# Antibody Fv variants against a Deinococcus FlgD Ig-like domain-containing protein

The target was a FlgD Ig-like domain-containing protein from Deinococcus.

Target sequence: MRRAALLFPLLLSGAPSHAPVQLFLPGALTATQPRVTLRVKGLETPGRSLTTGLCQVRYTVFDRQGRALIGYPNRSTLCAEVGLGMNTVRGTWGAFTLDLSPVRAAKLPAGTYLMTAHIQAQDWGNRLTLVSNTAALRVP

Starting Fv, numbered sequentially along each chain: VH: QVQLVQSGAEVKKPGSSVKVSCKASGGTFSDATIHWVRQAPGQGLEWIGRIATVLDITNYNQKFKGRATITADKSTSTAYMELSSLRSEDTAVYYCAREDIYGDYGFEYWGQGTLVTVSS VL: QIQLTQSPSSLSASVGDRVTITCSASSSGNRLYWYQQKPGKAPKAWIYYTSNLQSGVPSRFSGSGSGTDYTLTISSLQPEDFATYYCQQRGPTEDTFGGGTKVEIK

Modelled complex:
């Protein structure tokens, strides 16, 4: 089993035993929303768990030119060193809630922005970085 | 600890192309914007362009638009800059540099530089 | 397109001197960056967001300014401060470096 995977880089060889974990943001968001749901798919395999930390579930807001304007949490954000976990045996998607108050506090000019979410996590004990789709974020 | 390691020096003829690589280790590649900056012998720094790796969005100094192509391969954590239609004035050291998308810290990490010499 | 003019283009000073380097932008901005480069080496991030010293930068360095006019000051020049200093302003689509200021120690 693992012998065949040794012939290739991990990114090219062997699919994981389970479906890849994927992150989804709503494709269109408005900065006036108090919270945004970051949905997680692929956790419905029995015995699978995704673990992460409070400061490892993050989002970034970019202008239309791809310049990062807001990252939250950032280096100065204090987070408790507490693990977050999701079981894979539930019949529903997992989710994290993203707080958009930093976006509103930034007083961005009205317009359309881009948003991504990132999770630095472990999946079956393997370290990985998960990245969402790019959402359109409207600032009224 | 973030490190950026660039491909080796190249000697090129006018009219050809060069592709310089920049492999990142440490940190998270999707948290990076990778910039390319060149410096001709005895001259100052000249910004070529950037790629926001997570978005795959590029921006170029207008001077290089049409000749420079910046790409990134997330699976290998490697950025590339290709410069086409080379001329002798393209002789320079080419640097990659990393900006963190979560802060306003500028170009915190730089590669060692790649000398590209364009001569007949 | 932003243009940055650094002044002077070069200077020589004695150890212990106060040195001031200026950077003037063609359009108003409120964030400017400084880089130090020694011969044969890659640039180093030195000052970010106008006045914040990067980790490991000696406290004799300071940055200030707003609008179009910015300065880097070395309060008491040391032999290891021999280098070229570049300012940078970061625009929405393009980033721009100044022409550099070469600091030589007598």
């Amino acid at each position: 089993m693992r012998r065949a995977a040794l012939l290739f880089p991990l990114l090219l060889s062997g699919a994981p035993s389970h479906a890849p974990v994927q992150l989804f943001l709503p494709g269109a968001l408005t900065a006036t929303q108090p919270r945004v749901t970051l949905r997680v798919k692929g956790l419905e395999t029995p015995g699978r768990s995704l673990t992460t930390g409070l400061c490892q579930v993050r989002y970034t807001v970019f202008d239309r030119q791809g310049r990062a304007l807001i990252g939250y949490p950032n280096r100065s954000t204090l987070c408790a060193e507490v693990g977050l976990g999701m079981n894979t045996v539930r019949g529903t998607w997992g989710a994290f809630t993203l707080d958009l108050s930093p976006v509103r506090a930034a007083k961005l000019p009205a317009g359309t922005y881009l948003m991504t979410a990132h999770i630095q996590a472990q999946d079956w004990g393997n370290r990985l970085t998960l990245v969402s789709n790019t959402a359109a974020l409207r600032v009224p | 600890q973030v490190q950026l390691v660039q491909s080796g020096a190249e000697v090129k003829k006018p009219g050809s192309s060069v592709k310089v690589s920049c492999k990142a280790s440490g940190g998270t590649f999707s948290d990076a914007t990778i910039h390319w900056v060149r410096q001709a012998p005895g001259q100052g720094l000249e910004w070529i362009g950037r790629i926001a790796t997570v978005l795959d969005i590029t921006n170029y100094n207008q001077k290089f638009k049409g000749r420079a192509t910046i790409t990134a391969d997330k699976s290998t954590s490697t950025a590339y800059m290709e410069l086409s239609s080379l001329r002798s004035e393209d002789t320079a050291v080419y640097y990659c540099a990393r900006e963190d998308i979560y802060g306003d810290y500028g170009f915190e990490y730089w590669g060692q530089g790649t000398l590209v010499t364009v001569s007949s | 397109q932003i243009q940055l003019t650094q002044s002077p283009s070069s200077l020589s000073a004695s150890v212990g001197d106060r040195v001031t380097i200026t950077c003037s932008a063609s359009s108003s901005g409120n964030r400017l960056y400084w880089y130090q480069q020694k011969p044969g080496k890659a640039p180093k991030a030195w000052i970010y967001y106008t006045s914040n010293l990067q980790s490991g930068v000696p406290s004799r360095f300071s940055g200030s300014g707003s609008g179009t006019d910015y300065t880097l000051t070395i309060s008491s020049l040391q032999p290891e401060d021999f280098a070229t200093y570049y300012c940078q302003q970061r625009g929405p689509t393009e980033d721009t470096f100044g022409g550099g200021t070469k600091v030589e120690i007598k």

All structures and binding outcomes here were computed, and none was measured.

## 1. Heavy-chain R50→E

The CDR-H2 substitution R50→E was predicted to bind far worse than the starting design, which remained the baseline. R50 lay near the like charge of target R67, so glutamate might have seemed a better partner. However, the variant could not be placed reliably on the target, leaving no contacts to explain the result.

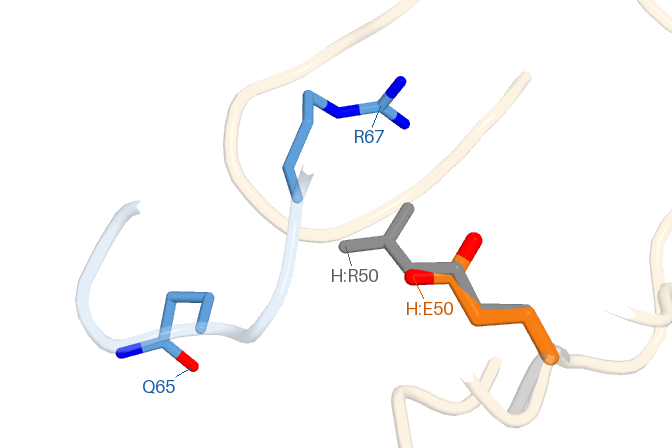
Heavy-chain R50→E overlaid on the baseline pose, with the old side chain gray, the new one orange and target Q65 and R67 blue. In every panel, a dashed line is a polar contact in that particular model; the text follows the consensus of the predictions, so the two can differ.

## 2. Heavy-chain E99→D

E99→D in CDR-H3 was computed to be strongly unfavorable and was discarded. E99 only grazed target R67, and the variant had no dependable binding pose. Since the charge was preserved, side-chain length may have mattered, perhaps in supporting the loop.

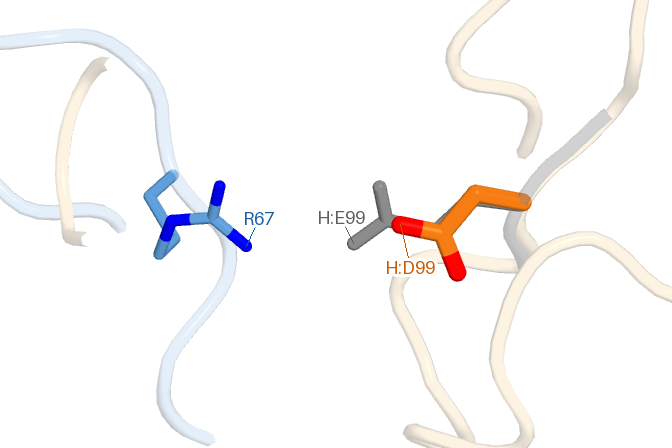
Heavy-chain E99→D overlaid on the baseline pose, beside target R67.

## 3. Heavy-chain G103→D

G103→D in CDR-H3 was expected to enhance affinity, and this variant became the baseline. Glycine had made no consistent contact. Aspartate lay against target R75, formed a salt bridge with it and hydrogen-bonded to its backbone. Heavy-chain D100 lost its own salt bridge to that arginine, but engaging both side chain and backbone from position 103 apparently more than compensated.

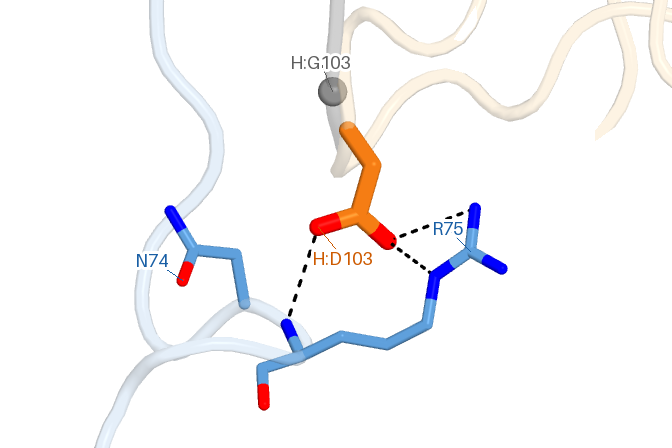
Heavy-chain G103→D with target N74 and R75.

## 4. Heavy-chain S30→Y and Y102→P

Combining S30→Y in CDR-H1 with Y102→P in CDR-H3 had a negative predicted effect, and neither was kept. Y30 rested against target T129 and V131, which serine had only brushed. P102 contacted target G71 and N74 but gave up the tyrosine's packing against target R58 and H118 and its hydrogen bond to the histidine. Losing that ring may have outweighed the new packing, although the substitutions were not tested separately.

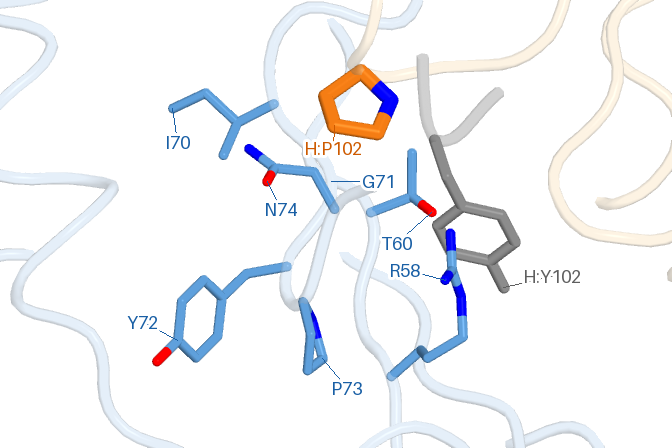
Heavy-chain Y102→P with nearby target residues, including R58, G71 and N74.

## 5. Heavy-chain Y102→F

The variant carrying Y102→F in CDR-H3 was predicted to bind better and replaced the baseline. Phenylalanine kept the packing against target R58 and H118 and extended it to Y59 and G71, while heavy-chain I101 gained a backbone hydrogen bond to target T60. Hydrogen bonds from heavy-chain positions 102 and 31 to target H118 disappeared, as did the close approach of light-chain R31 to target R67. Without its hydroxyl, the ring probably settled more snugly against the target.

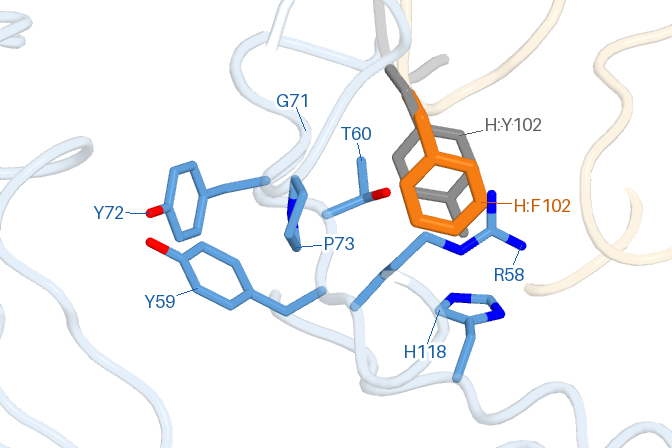
Heavy-chain Y102→F among target residues including R58, Y59, T60, G71 and H118.

## 6. Heavy-chain D100→T and light-chain T93→I

Together, D100→T in CDR-H3 and T93→I in CDR-L3 were expected to reduce affinity sharply, so the baseline stood. Both residues at position 100 only skimmed target R75. T93 had packed against target Q65, whereas isoleucine made marginal contact with Q65 and R67. Backbone hydrogen bonds from heavy-chain I101 to target T60 and from light-chain R90 to target R67 were lost, along with heavy-chain F102 packing against target Y59. Either substitution could have disturbed the seating of the loops.

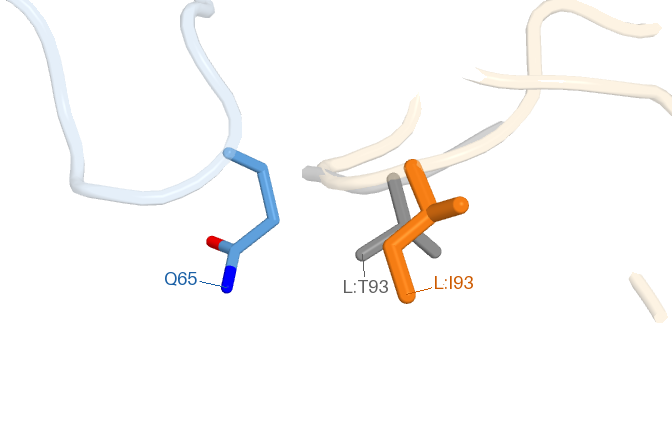
Light-chain T93→I beside target Q65.

## 7. Heavy-chain F102→S

With F102→S in CDR-H3, the Fv was expected to be a much weaker binder, and phenylalanine was retained. Serine still reached target G71 but no longer R58, Y59 or H118. The backbone hydrogen bonds of heavy-chain I101 and light-chain R90 also went. A small polar side chain apparently could not fill the space occupied by the ring.

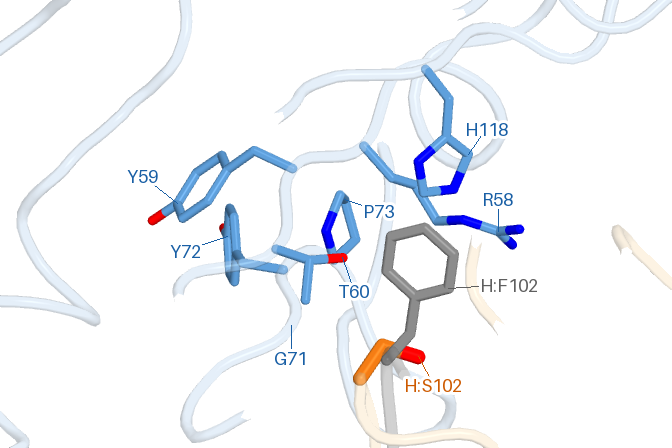
Heavy-chain F102→S with target residues including R58, Y59, G71 and H118.

## 8. Light-chain P92→E

P92→E in CDR-L3 was computed to be roughly neutral and was not carried forward. Proline and glutamate alike made only glancing contact with target D63, Q65 and R67, and the new charge formed no salt bridge. Light-chain R90 lost its backbone hydrogen bond to target R67 at no evident cost.

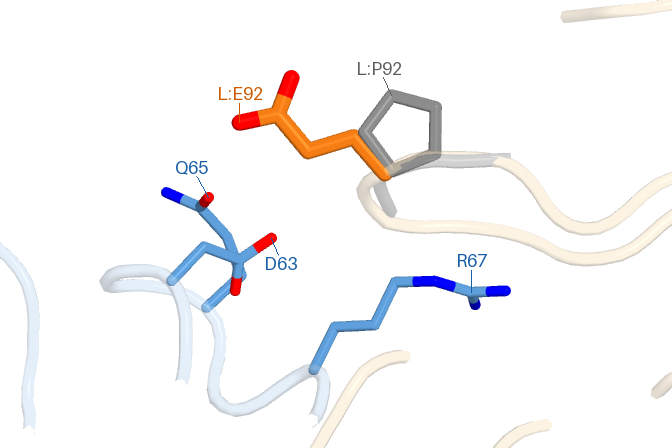
Light-chain P92→E near target D63, Q65 and R67.

## 9. Heavy-chain D103→T and light-chain G91→Y

The predicted effect of D103→T in CDR-H3 with G91→Y in CDR-L3 was strongly negative, and both were dropped. Threonine scarcely reached target R75, forfeiting the aspartate's salt bridge, hydrogen bond and packing. Y91 kept the backbone hydrogen bond that glycine had made to target R67. The contacts pointed to position 103, though a penalty from the bulky tyrosine could not be excluded.

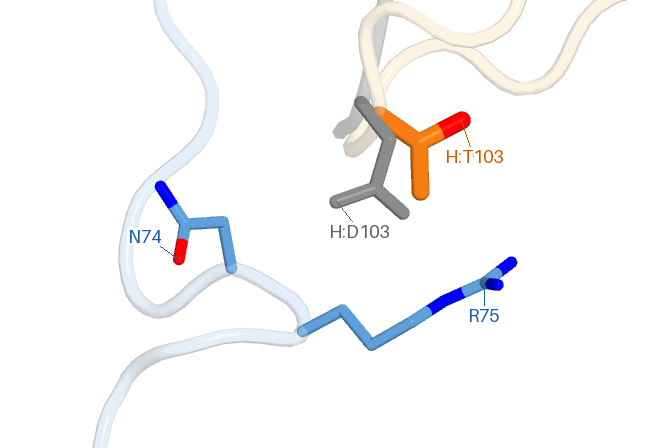
Heavy-chain D103→T with target N74 and R75.

## 10. Heavy-chain E108→P

E108→P in CDR-H3 was computed to be highly unfavorable, leaving the baseline unchanged. Glutamate had formed a salt bridge with target R75, whereas proline made no stable contact. Other losses included the salt bridge from heavy-chain D31 to target R58 and heavy-chain F102 packing against target G71. Proline restricts the backbone, so it may have distorted the loop as well as removing a charge.

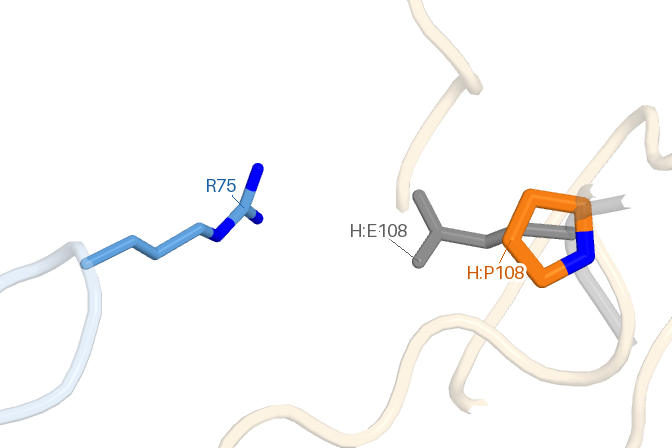
Heavy-chain E108→P beside target R75.

## 11. Heavy-chain F102→T

The CDR-H3 variant F102→T was predicted to bind far worse and was set aside. Of the ring's partners, threonine retained only target R58, and the Fv shifted on the target. Heavy-chain V54 and L55 lost contact with target H118 and T134, respectively, and heavy-chain I101 lost its backbone hydrogen bond. The ring therefore seemed to help position CDR-H2 as well as its own loop.

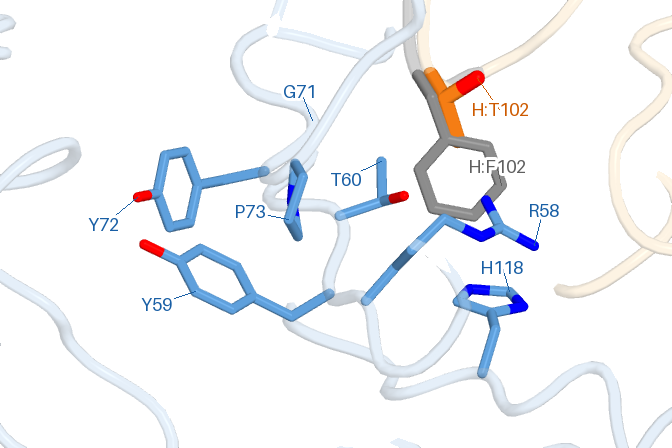
Heavy-chain F102→T with target residues including R58, Y59, G71 and H118.

## 12. Heavy-chain Y105→E

Y105→E in CDR-H3 was expected to reduce affinity and was not adopted. Like tyrosine, glutamate lay against target R75, and it added a salt bridge. However, heavy-chain D31 lost its salt bridge to target R58, and light-chain R31 came near the like charge of target R67. With heavy-chain D103 and E108 already paired to target R75, another acid may have offered less than the aromatic surface it replaced.

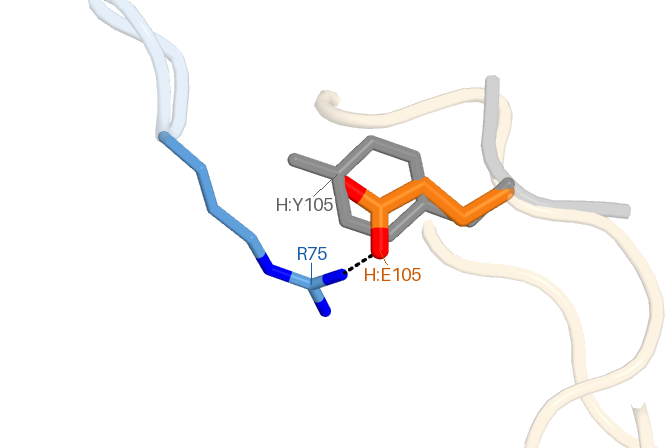
Heavy-chain Y105→E beside target R75.

## 13. Heavy-chain F102→Y and D103→N

Pairing F102→Y with D103→N in CDR-H3 had a large negative predicted effect, so the baseline was kept. Tyrosine contacted target R58 and G71 but not Y59 or H118, and the uncharged asparagine only brushed target R75. Heavy-chain D100 regained its salt bridge to that arginine without rescuing the variant. Variant 5 had already favored phenylalanine over tyrosine, and losing the charge at 103 probably added to the cost.

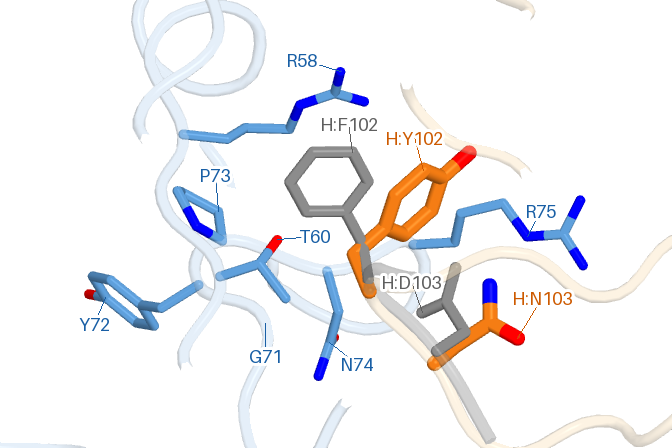
Heavy-chain F102→Y and D103→N with target residues including R58, G71 and R75.

## 14. Heavy-chain I57→Y

I57→Y in CDR-H2 was expected to give a much weaker binder and was discarded. Isoleucine had rested against target loop residues Q65 and G66. The larger tyrosine may not have fitted there, but no reliable pose was obtained to support that explanation.

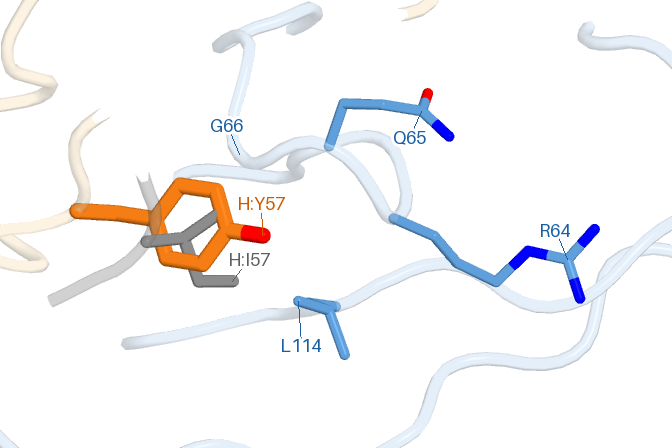
Heavy-chain I57→Y with target R64, Q65, G66 and L114.

## 15. Heavy-chain D104→M and light-chain R90→S

D104→M in CDR-H3 together with R90→S in CDR-L3 was computed to be favorable, and both entered the baseline. Aspartate had made no lasting contact, whereas methionine lay along the nonpolar target residues A68, L69 and I70. S90 kept the backbone hydrogen bond to target R67 while removing a positive charge beside it, although light-chain R31 now approached that arginine. Heavy-chain R50 also gained packing against target R67, and heavy-chain N59 a hydrogen bond to the backbone of target Q65. Hydrophobic contact and reduced repulsion were both plausible contributors, but their effects could not be separated.

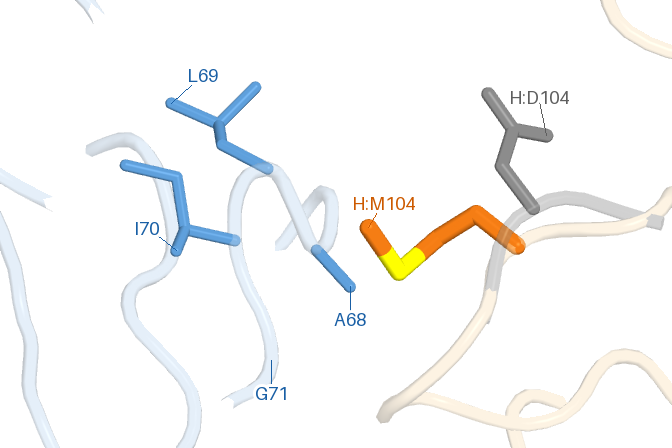
Heavy-chain D104→M with target A68, L69, I70 and G71.

## 16. Light-chain R31→W and P92→Y

The variant with R31→W in CDR-L1 and P92→Y in CDR-L3 was predicted to bind much worse and was not retained. Although close to target R67, R31 had hydrogen-bonded to the backbone of target A68. Tryptophan exchanged that bond for packing against target L69, while Y92 only grazed target Q65. Heavy-chain I101 lost its backbone hydrogen bond and heavy-chain V54 its contact with target T116, suggesting that one or both bulky rings unsettled the wider interface.

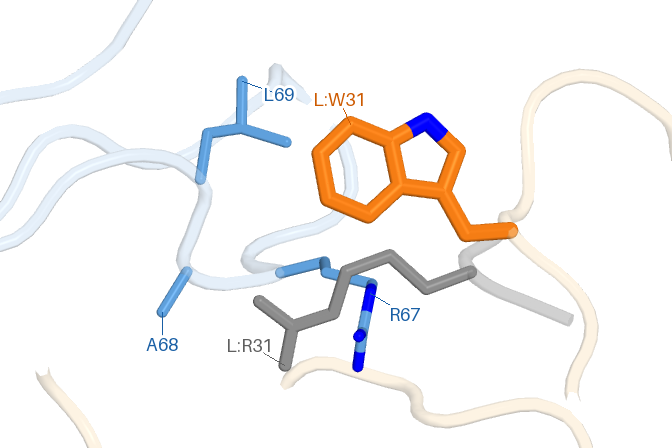
Light-chain R31→W with target R67, A68 and L69, the baseline Fv overlaid on the variant's pose.

## 17. Light-chain E94→Y

E94→Y in CDR-L3 left predicted binding essentially unchanged, and the baseline stayed. Neither side chain made persistent contact with the target, consistent with a position outside the interface.

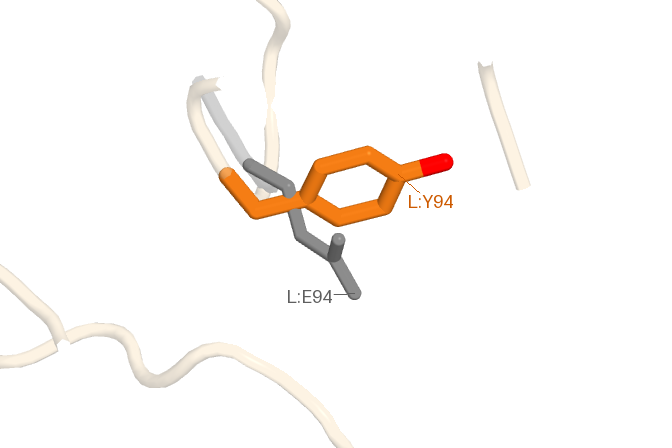
Light-chain E94→Y, with no target residue near enough to be drawn.

## Final design and target preferences

The best design was variant 15, which was predicted to bind far better than the start and had a confidently modelled interface. It carried heavy-chain Y102→F, G103→D and D104→M and light-chain R90→S.

Final Fv: VH: QVQLVQSGAEVKKPGSSVKVSCKASGGTFSDATIHWVRQAPGQGLEWIGRIATVLDITNYNQKFKGRATITADKSTSTAYMELSSLRSEDTAVYYCAREDIFDMYGFEYWGQGTLVTVSS VL: QIQLTQSPSSLSASVGDRVTITCSASSSGNRLYWYQQKPGKAPKAWIYYTSNLQSGVPSRFSGSGSGTDYTLTISSLQPEDFATYYCQQSGPTEDTFGGGTKVEIK

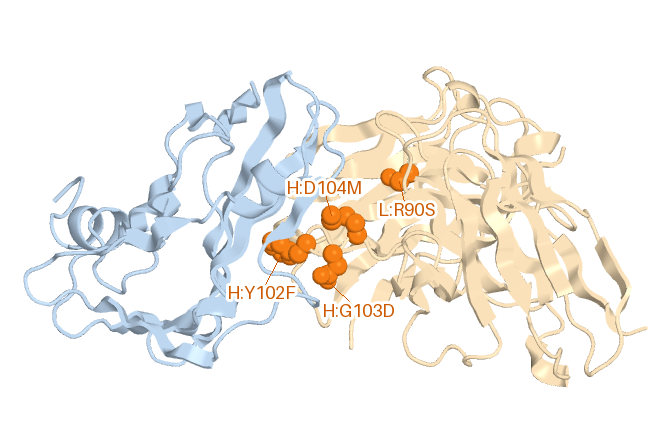
The final complex, with the target pale blue, the Fv pale orange and side chains that differ from the start as orange spheres.

The predictions favored an interface centered on CDR-H3. Heavy-chain position 102 did best with phenylalanine against target R58, Y59, G71 and H118, next to heavy-chain I101 on target T60 and F62. Target R75 was best met by acids at heavy-chain 103 and 108 and an aromatic ring at 105. Methionine at heavy-chain 104, along target A68 to I70, was favored jointly with a small neutral residue at light-chain 90. Around this core, heavy-chain V54, L55 and I57 supplied aliphatic packing, and heavy-chain D31 paired with target R58.

In the heavy chain, the predictions disfavored small polar residues at 102, proline at 108, tyrosine at 57 and a shorter acid at 99. Bulky light-chain residues at 31, 91 or 92 appeared only in unfavorable pairs, so their individual costs remained uncertain. Despite the target's many arginines, added negative charge was not generally favored: it improved predicted binding at heavy-chain 103, made no difference at light-chain 92 and reduced it at heavy-chain 50 and 105.